Single replacements in a minibinder against ATP synthase subunit alpha

Target, ATP synthase subunit alpha from Gammaproteobacteria (possibly a single domain): MNWLAFSQFASDLDEATRKQLSHGQKVTELLKQKQYAPMSVAQQGLVLFAAERGYLEDVELAKIGSFEAALLAYVDRDHAPLMQEINQTGGYNDEIEGKLKGILDSFKATQSW

Starting binder, 79 residues: HYTLRERLLLRIERMPPKQRFLGENFFRAISGDDGEDVIDEDEIKAYLKKAEENSDAESMKAFEALKEVVEEDDDDDDD

The predicted pose of the binder on its target:
């Protein structure tokens, strides 16, 4: 049997692998972004949460930096109490995760980057 | 002997809650799915150095601890 058949089979699995590689590229780009001011626990956590939960999948690689900057400005403007709560407590539970997901959904629905 | 990923997880499990919050999210972000390396080790080192320098005091402690794990693997003999 030739390996061409294996290549077609691997191609079906490559879709998941392609998503993982795209994820890695976007996480790498996010990690390379330069920050002007020290980021707080809540800011760092939110950015990493967005990367881990797939919120960068539809963000072009070239726009990862502006996405991060716009997201941080948005939460500091409109969600400061939650950011302060996370910074003070380090709380990480289902309630906080739900709030972070809601913030990311609202950010993507209402803001530009 | 533990892999780099296993050593990171073991260190993260022992962190105080604020630091653990960051460590867990960091680990998941660089791993993608469990057991896959999607981020180069040199890029991880560069990020942790910059994150430590660009973070408040609590975040700095978390990233410093993670950086020590990564640099230990790079510098030393296995124990």
């Amino acid at each position: 049997m030739n390996w061409l058949a294996f290549s077609q089979f691997a191609s079906d699995l490559d879709e998941a692998t392609r998503k993982q590689l795209s994820h890695g590229q976007k996480v790498t780009e996010l990690l390379k972004q330069k920050q002007y001011a020290p980021m707080s626990v809540a800011q760092q956590g939110l950015v990493l949460f967005a990367a881990e939960r797939g919120y960068l999948e539809d963000v072009e690689l070239a726009k990862i930096g502006s996405f991060e900057a716009a997201l941080l400005a948005y939460v500091d403007r409109d969600h400061a109490p939650l950011m302060q709560e996370i910074n003070q407590t380090g709380g990480y539970n289902d309630e906080i995760e739900g709030k972070l997901k809601g913030i990311l959904d609202s950010f993507k629905a209402t803001q530009s980057w | 002997h533990y892999t780099l990923r296993e050593r990171l997880l073991l260190r993260i499990e022992r962190m105080p809650p604020k630091q653990r919050f960051l460590g867990e999210n960091f680990f998941r972000a660089i791993s993608g799915d469990d057991g896959e390396d999607v981020i180069d080790e040199d890029e991880i080192k560069a990020y942790l150095k910059k994150a430590e320098e660009n973070s408040d005091a609590e975040s700095m402690k978390a990233f410093e601890a993670l950086k020590e794990v990564v640099e230990e693997d790079d510098d030393d003999d296995d124990d």

The target site is mostly helical. It combines nonpolar residues such as Val27, Val41, Leu48 and Phe49 with polar His23, Gln44 and Glu52, and includes loops around Met39 and Tyr92. All structures and effects on binding are computed estimates, presumably reasonable but never measured. The starting binder, the first incumbent, has no reliably predicted position on the target.

1. The replacement is aspartate in place of Ser55, and the predicted hold on the target is looser. It adds negative charge to a loop of an already acidic binder, but neither version is placed well enough to reveal a cause.

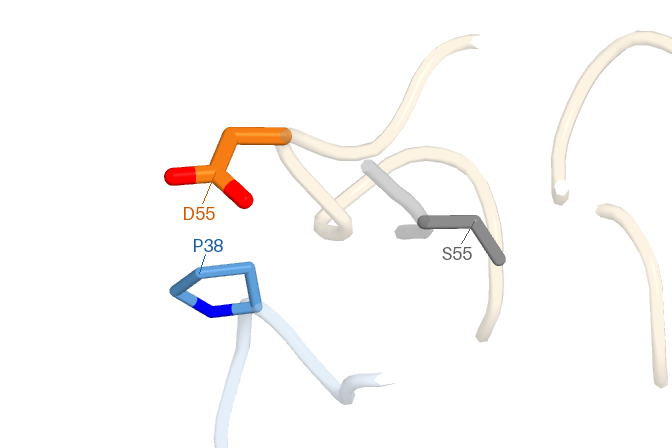
Aspartate in place of Ser55 near target Pro38, with the old side chain gray, the new one orange and the target blue. Each close-up shows one of several predicted models, with close polar atoms joined by dashes; a bond that most other predictions lack is treated as absent in the text.

2. With alanine in place of Ser31, predicted binding appears diminished. This binder loop loses a hydroxyl group; with both placements uncertain, no contact explains the decline.

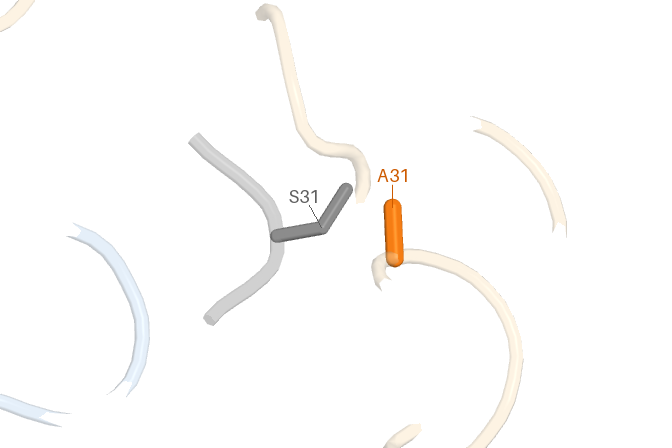
Alanine in place of Ser31, with no target residue near enough to draw.

3. Leucine in place of Glu58 is predicted to perform much like the incumbent. Trading charge for a nonpolar side chain in the binder's fourth helix leaves docking unresolved, and the replacement is dropped.

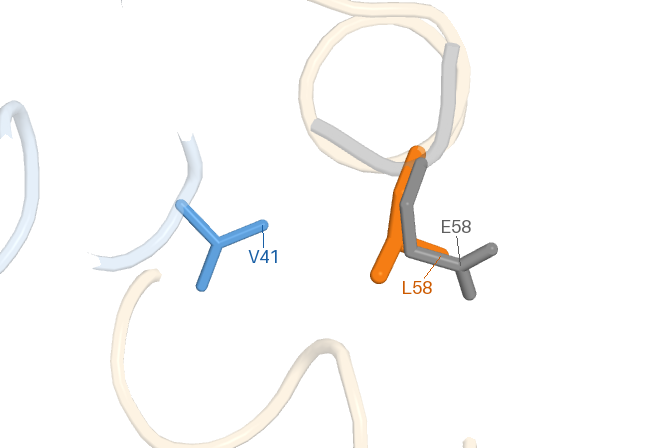
Leucine in place of Glu58, with target Val41.

4. Aspartate in place of Tyr47 loosens the modelled hold. The binder's third helix exchanges an aromatic ring for a short acid less suited to helices. Either feature could matter, but neither design offers dependable contacts.

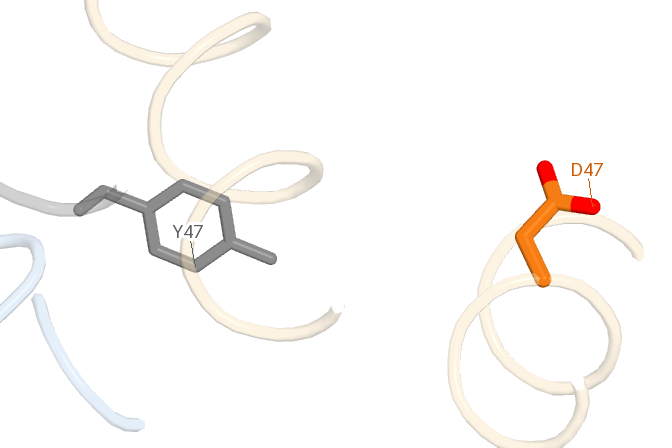
Aspartate in place of Tyr47, with no target residue in range.

5. With lysine in place of Asn25, predicted binding appears enhanced. The binder now adopts a defined position. From its second helix, the lysine lies against target Gly45, Leu48 and Phe49 and forms a salt bridge with target Glu52. A long hydrocarbon stem with a charged tip plausibly suits this mixed surface better than a short amide. This design becomes the incumbent.

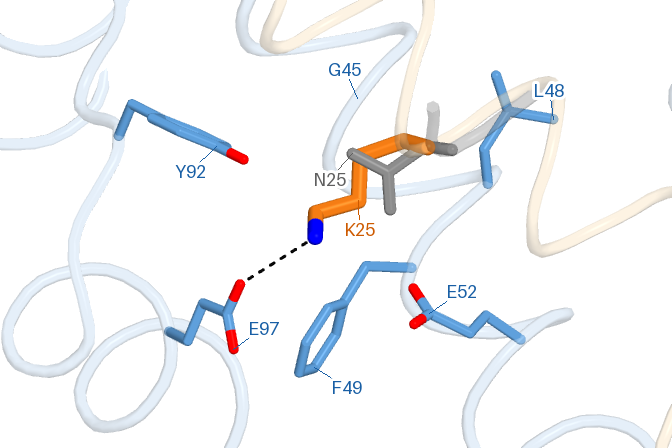
Lysine in place of Asn25, with target Gly45, Leu48, Phe49, Glu52 and Tyr92.

6. Leucine in place of Glu24 is predicted to fall far short of the incumbent. The glutamate, in the binder's second helix, only grazes target Tyr92, yet the variant loses its defined position. So slight a contact does not explain the loss.

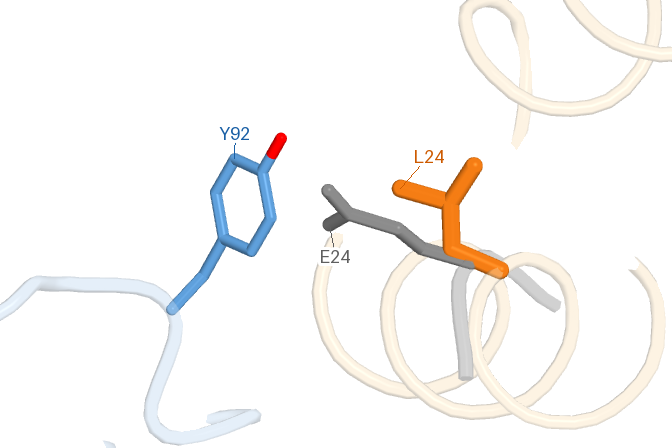
Leucine in place of Glu24, with target Tyr92.

7. Glycine in place of Asp33 makes the predicted hold much tighter. The loop aspartate brushes target Lys19, whereas glycine has no persistent contact. Binder Lys25 also loses its salt bridge to target Glu52, and binder Val38 leaves target His23. These losses do not explain the gain, which may reflect a more flexible loop or reduced negative charge. The new incumbent carries Lys25 and Gly33.

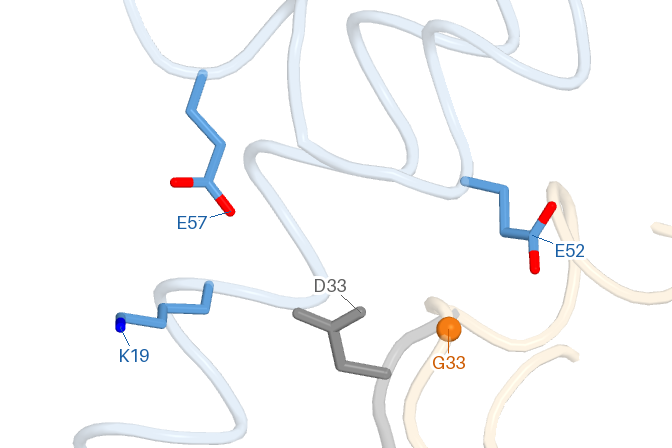
Glycine in place of Asp33, with target Lys19, Glu52 and Glu57.

8. With aspartate in place of Ser55, now on this incumbent, computed binding appears greatly diminished. The loop serine hydrogen-bonds to target Gln44, while the variant cannot be placed reliably. Aspartate is charged and lacks serine's hydrogen-bond donor, so a small neutral hydroxyl probably fits better.

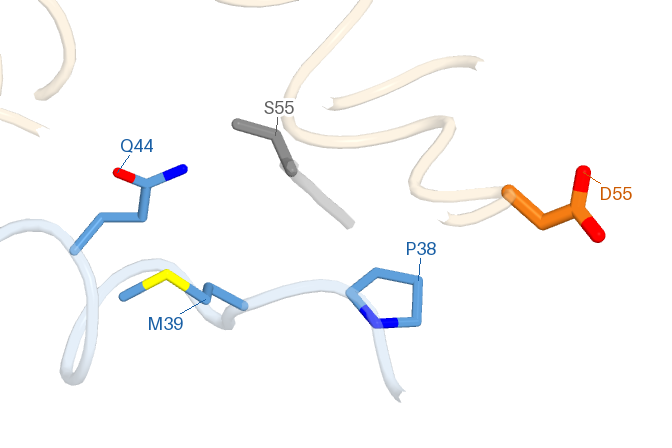
Aspartate in place of Ser55, with target Pro38, Met39 and Gln44.

9. Reassessed on the current design, leucine in place of Glu24 is predicted to underperform it badly. The glutamate has no lasting target contact here, yet docking again becomes uncertain. An effect on the binder's own helix or exposed surface is possible.

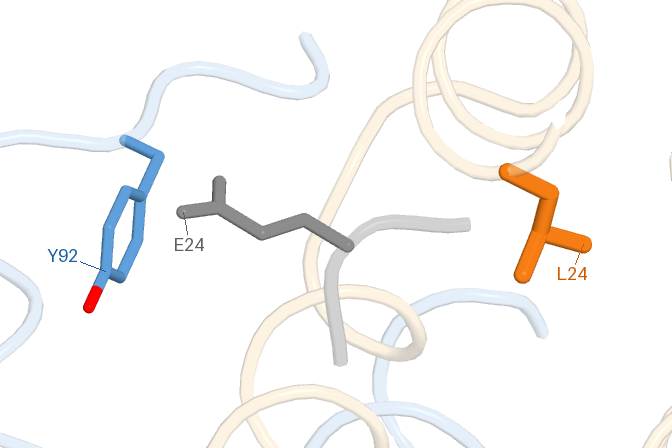
Leucine in place of Glu24, beside target Tyr92.

10. Arginine in place of Leu22 makes the expected hold far looser. The leucine, in the binder's second helix, rests against target Gln44, and the variant has no settled position. A long, charged side chain is probably hard to accommodate near target Val41 and Leu48.

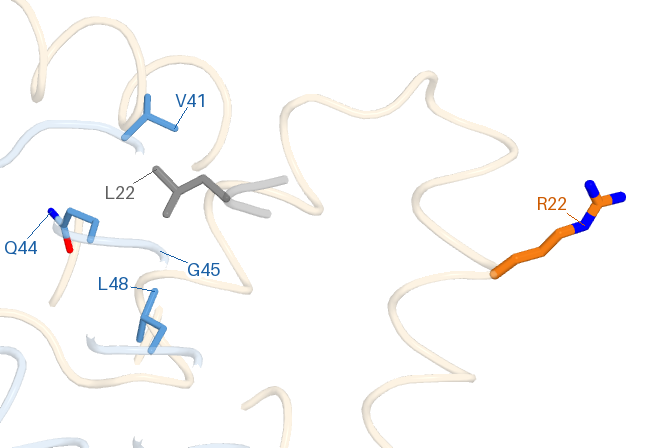
Arginine in place of Leu22, with target Val41, Gln44, Gly45 and Leu48.

11. With alanine in place of Ile39, predicted binding appears essentially unaffected. Neither side chain in this binder loop touches the target consistently at this step, which may explain the tolerance. The incumbent keeps isoleucine.

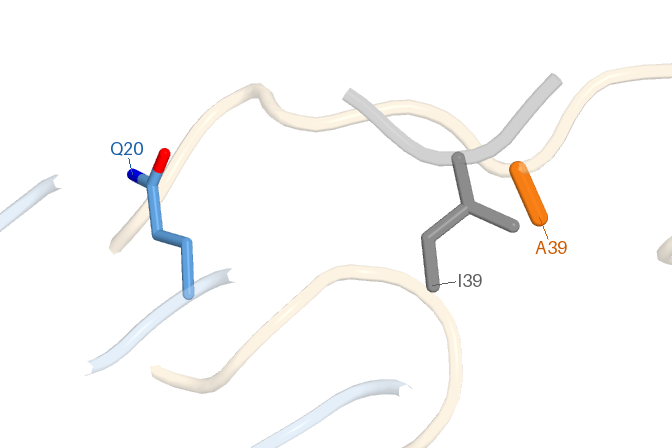
Alanine in place of Ile39, with target Gln20.

12. Isoleucine in place of Arg28 is predicted to trail the incumbent by a wide margin. The arginine reaches from the binder's second helix to lie against target Glu52 in a salt bridge. Isoleucine cannot pair with that charge, a likely reason the variant lacks a dependable placement.

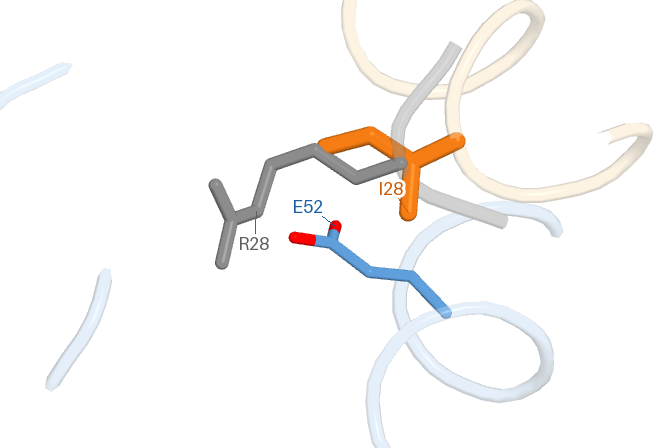
Isoleucine in place of Arg28, with target Glu52.

13. Tyrosine in place of Leu22 greatly loosens the modelled hold. Leucine's packing against target Gln44 gives way to an uncertain complex. Since both arginine and neutral tyrosine fare poorly, this position probably limits bulk, polarity or both.

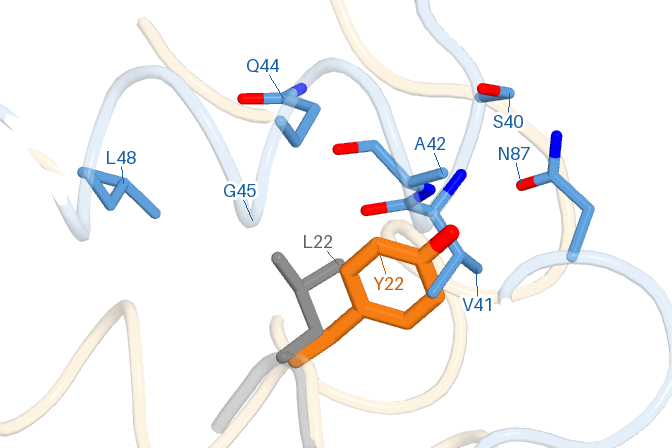
Tyrosine in place of Leu22, with target Val41, Gln44, Gly45, Leu48 and their neighbours.

14. With isoleucine in place of Gly32, predicted binding appears enhanced. The loop glycine skims target His23, and isoleucine only lightly touches target Gln20 and His23. Elsewhere, binder Glu43 now rests on target Gly24, and binder Lys50 hydrogen-bonds to the backbone of target Thr28 and Leu30. The benefit may therefore be indirect, through a reseated third helix. Ile32 joins Lys25 and Gly33 in the incumbent.

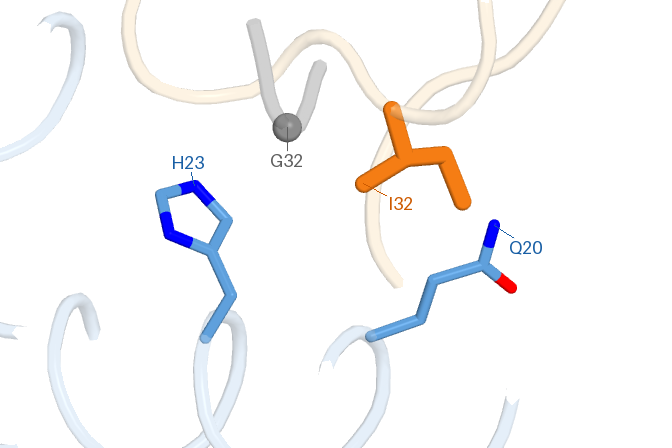
Isoleucine in place of Gly32, with target Gln20 and His23.

15. Glutamate in place of Ala46 leaves the predicted hold much looser. The alanine, in the binder's third helix, just reaches target Thr28; glutamate finds no stable partner. Binder Ile32 and Val38 gain packing on target His23 and Gln20, respectively, but binder Phe26 leaves target Leu48, and binder Ile39 and Glu43 leave target Gly24. The larger, charged residue seems to disturb a close fit.

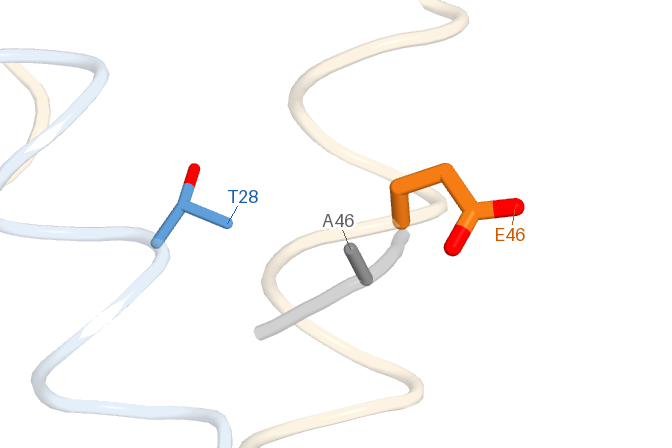
Glutamate in place of Ala46, with target Thr28.

16. With isoleucine in place of Lys50, computed binding appears diminished. This third-helix position still lies against target Leu31 and Lys32 but no longer hydrogen-bonds to the backbone of target Thr28 and Leu30. Binder Asn54 gains a hydrogen bond to the backbone of target Leu31, while binder Phe63 loses its packing on target Leu48. Lysine's amino group apparently supplies something that packing alone cannot.

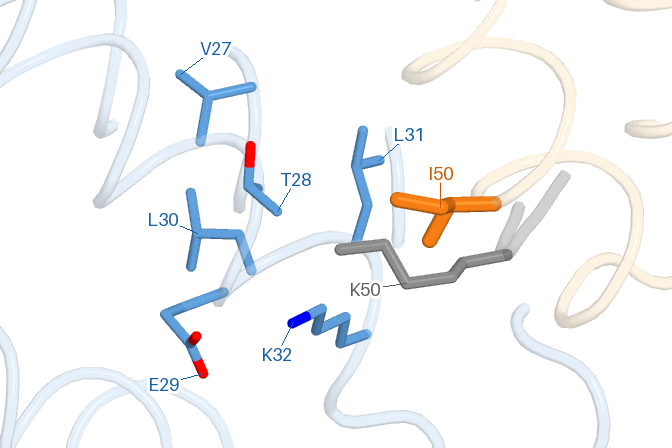
Isoleucine in place of Lys50, with target Val27 through Lys32.

17. Threonine in place of Phe21 is predicted to perform far below the incumbent. The ring, on the binder's second helix, nestles among target Val41, Gly45, Ile86 and Tyr92. Threonine is probably too small and polar to cover this largely hydrophobic patch, and docking becomes unreliable.

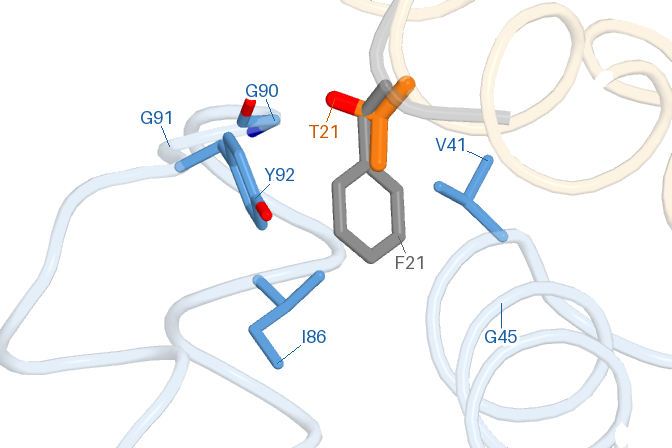
Threonine in place of Phe21, with target Val41, Gly45, Ile86 and Tyr92.

18. Phenylalanine in place of Ala29 makes the expected hold far looser. The second-helix alanine touches target Leu48 and hydrogen-bonds through its backbone to target His23. The ring contacts target His23, Val27 and Leu48, but that bond disappears. Although binder Glu24 and Ile32 gain packing, binder Lys18 loses its hydrogen bond to target Asn87, and binder Phe26 and Glu43 lose packing. The added bulk plausibly shifts the wider interface.

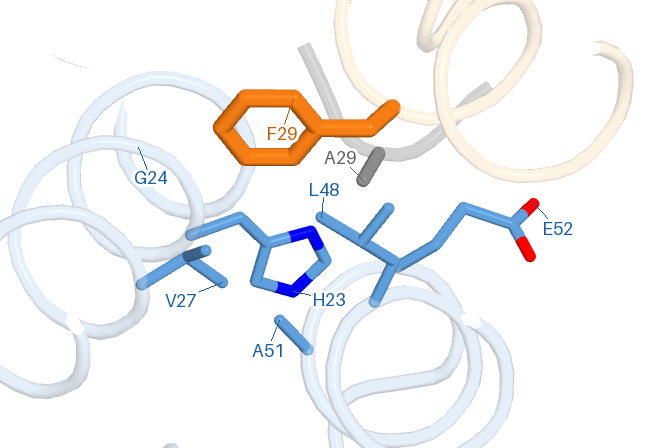
Phenylalanine in place of Ala29, with target His23, Gly24, Val27, Leu48, Ala51 and Glu52.

19. With proline in place of Asn54, predicted binding appears sharply diminished. At the end of the binder's third helix, the asparagine shares a main-chain hydrogen bond with target Met39. Proline lacks an amide hydrogen and constrains the backbone, either of which could explain the variant's uncertain placement.

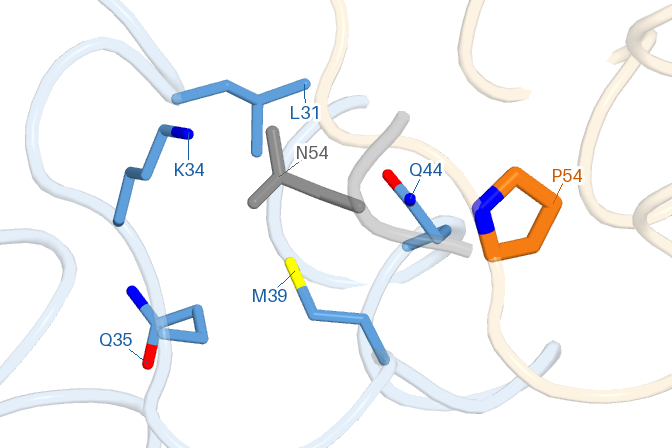
Proline in place of Asn54, with target Leu31, Lys34, Gln35, Met39 and Gln44.

The best design is the incumbent from step 14, carrying Lys25, Ile32 and Gly33. It is predicted to bind far better than the start, with a confidently modelled interface.

Final binder: HYTLRERLLLRIERMPPKQRFLGEKFFRAISIGDGEDVIDEDEIKAYLKKAEENSDAESMKAFEALKEVVEEDDDDDDD

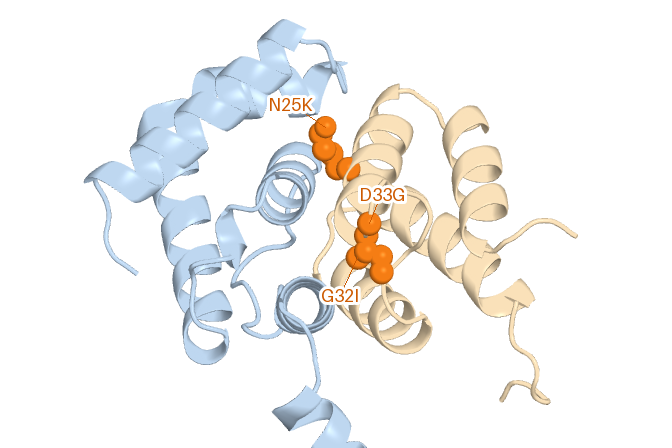
The final complex, with the target pale blue, the binder pale orange and side chains that differ from the start as orange spheres.

The predictions favor a second helix that matches the target's nonpolar patch and its acidic edge. This means a large hydrophobic ring at binder position 21, leucine at 22, lysine at 25, a positive side chain at 28 for target Glu52, and a small residue at 29. In the final model, binder Lys25 lies across target Gly45, Leu48 and Phe49 and hydrogen-bonds to target Tyr92, so its earlier salt bridge seems dispensable. Binder Phe26, Tyr47 and Phe63 also converge on target Leu48.

Elsewhere in the binder, the predictions favor isoleucine and glycine at loop positions 32 and 33, a small residue at 46, lysine at 50 to reach the target backbone, and serine at 55 for target Gln44. They disfavor bulky polar residues at 22, leucine at 24, a ring at 29, acids at 46 or 55, and proline at 54, where the main chain pairs with target Met39.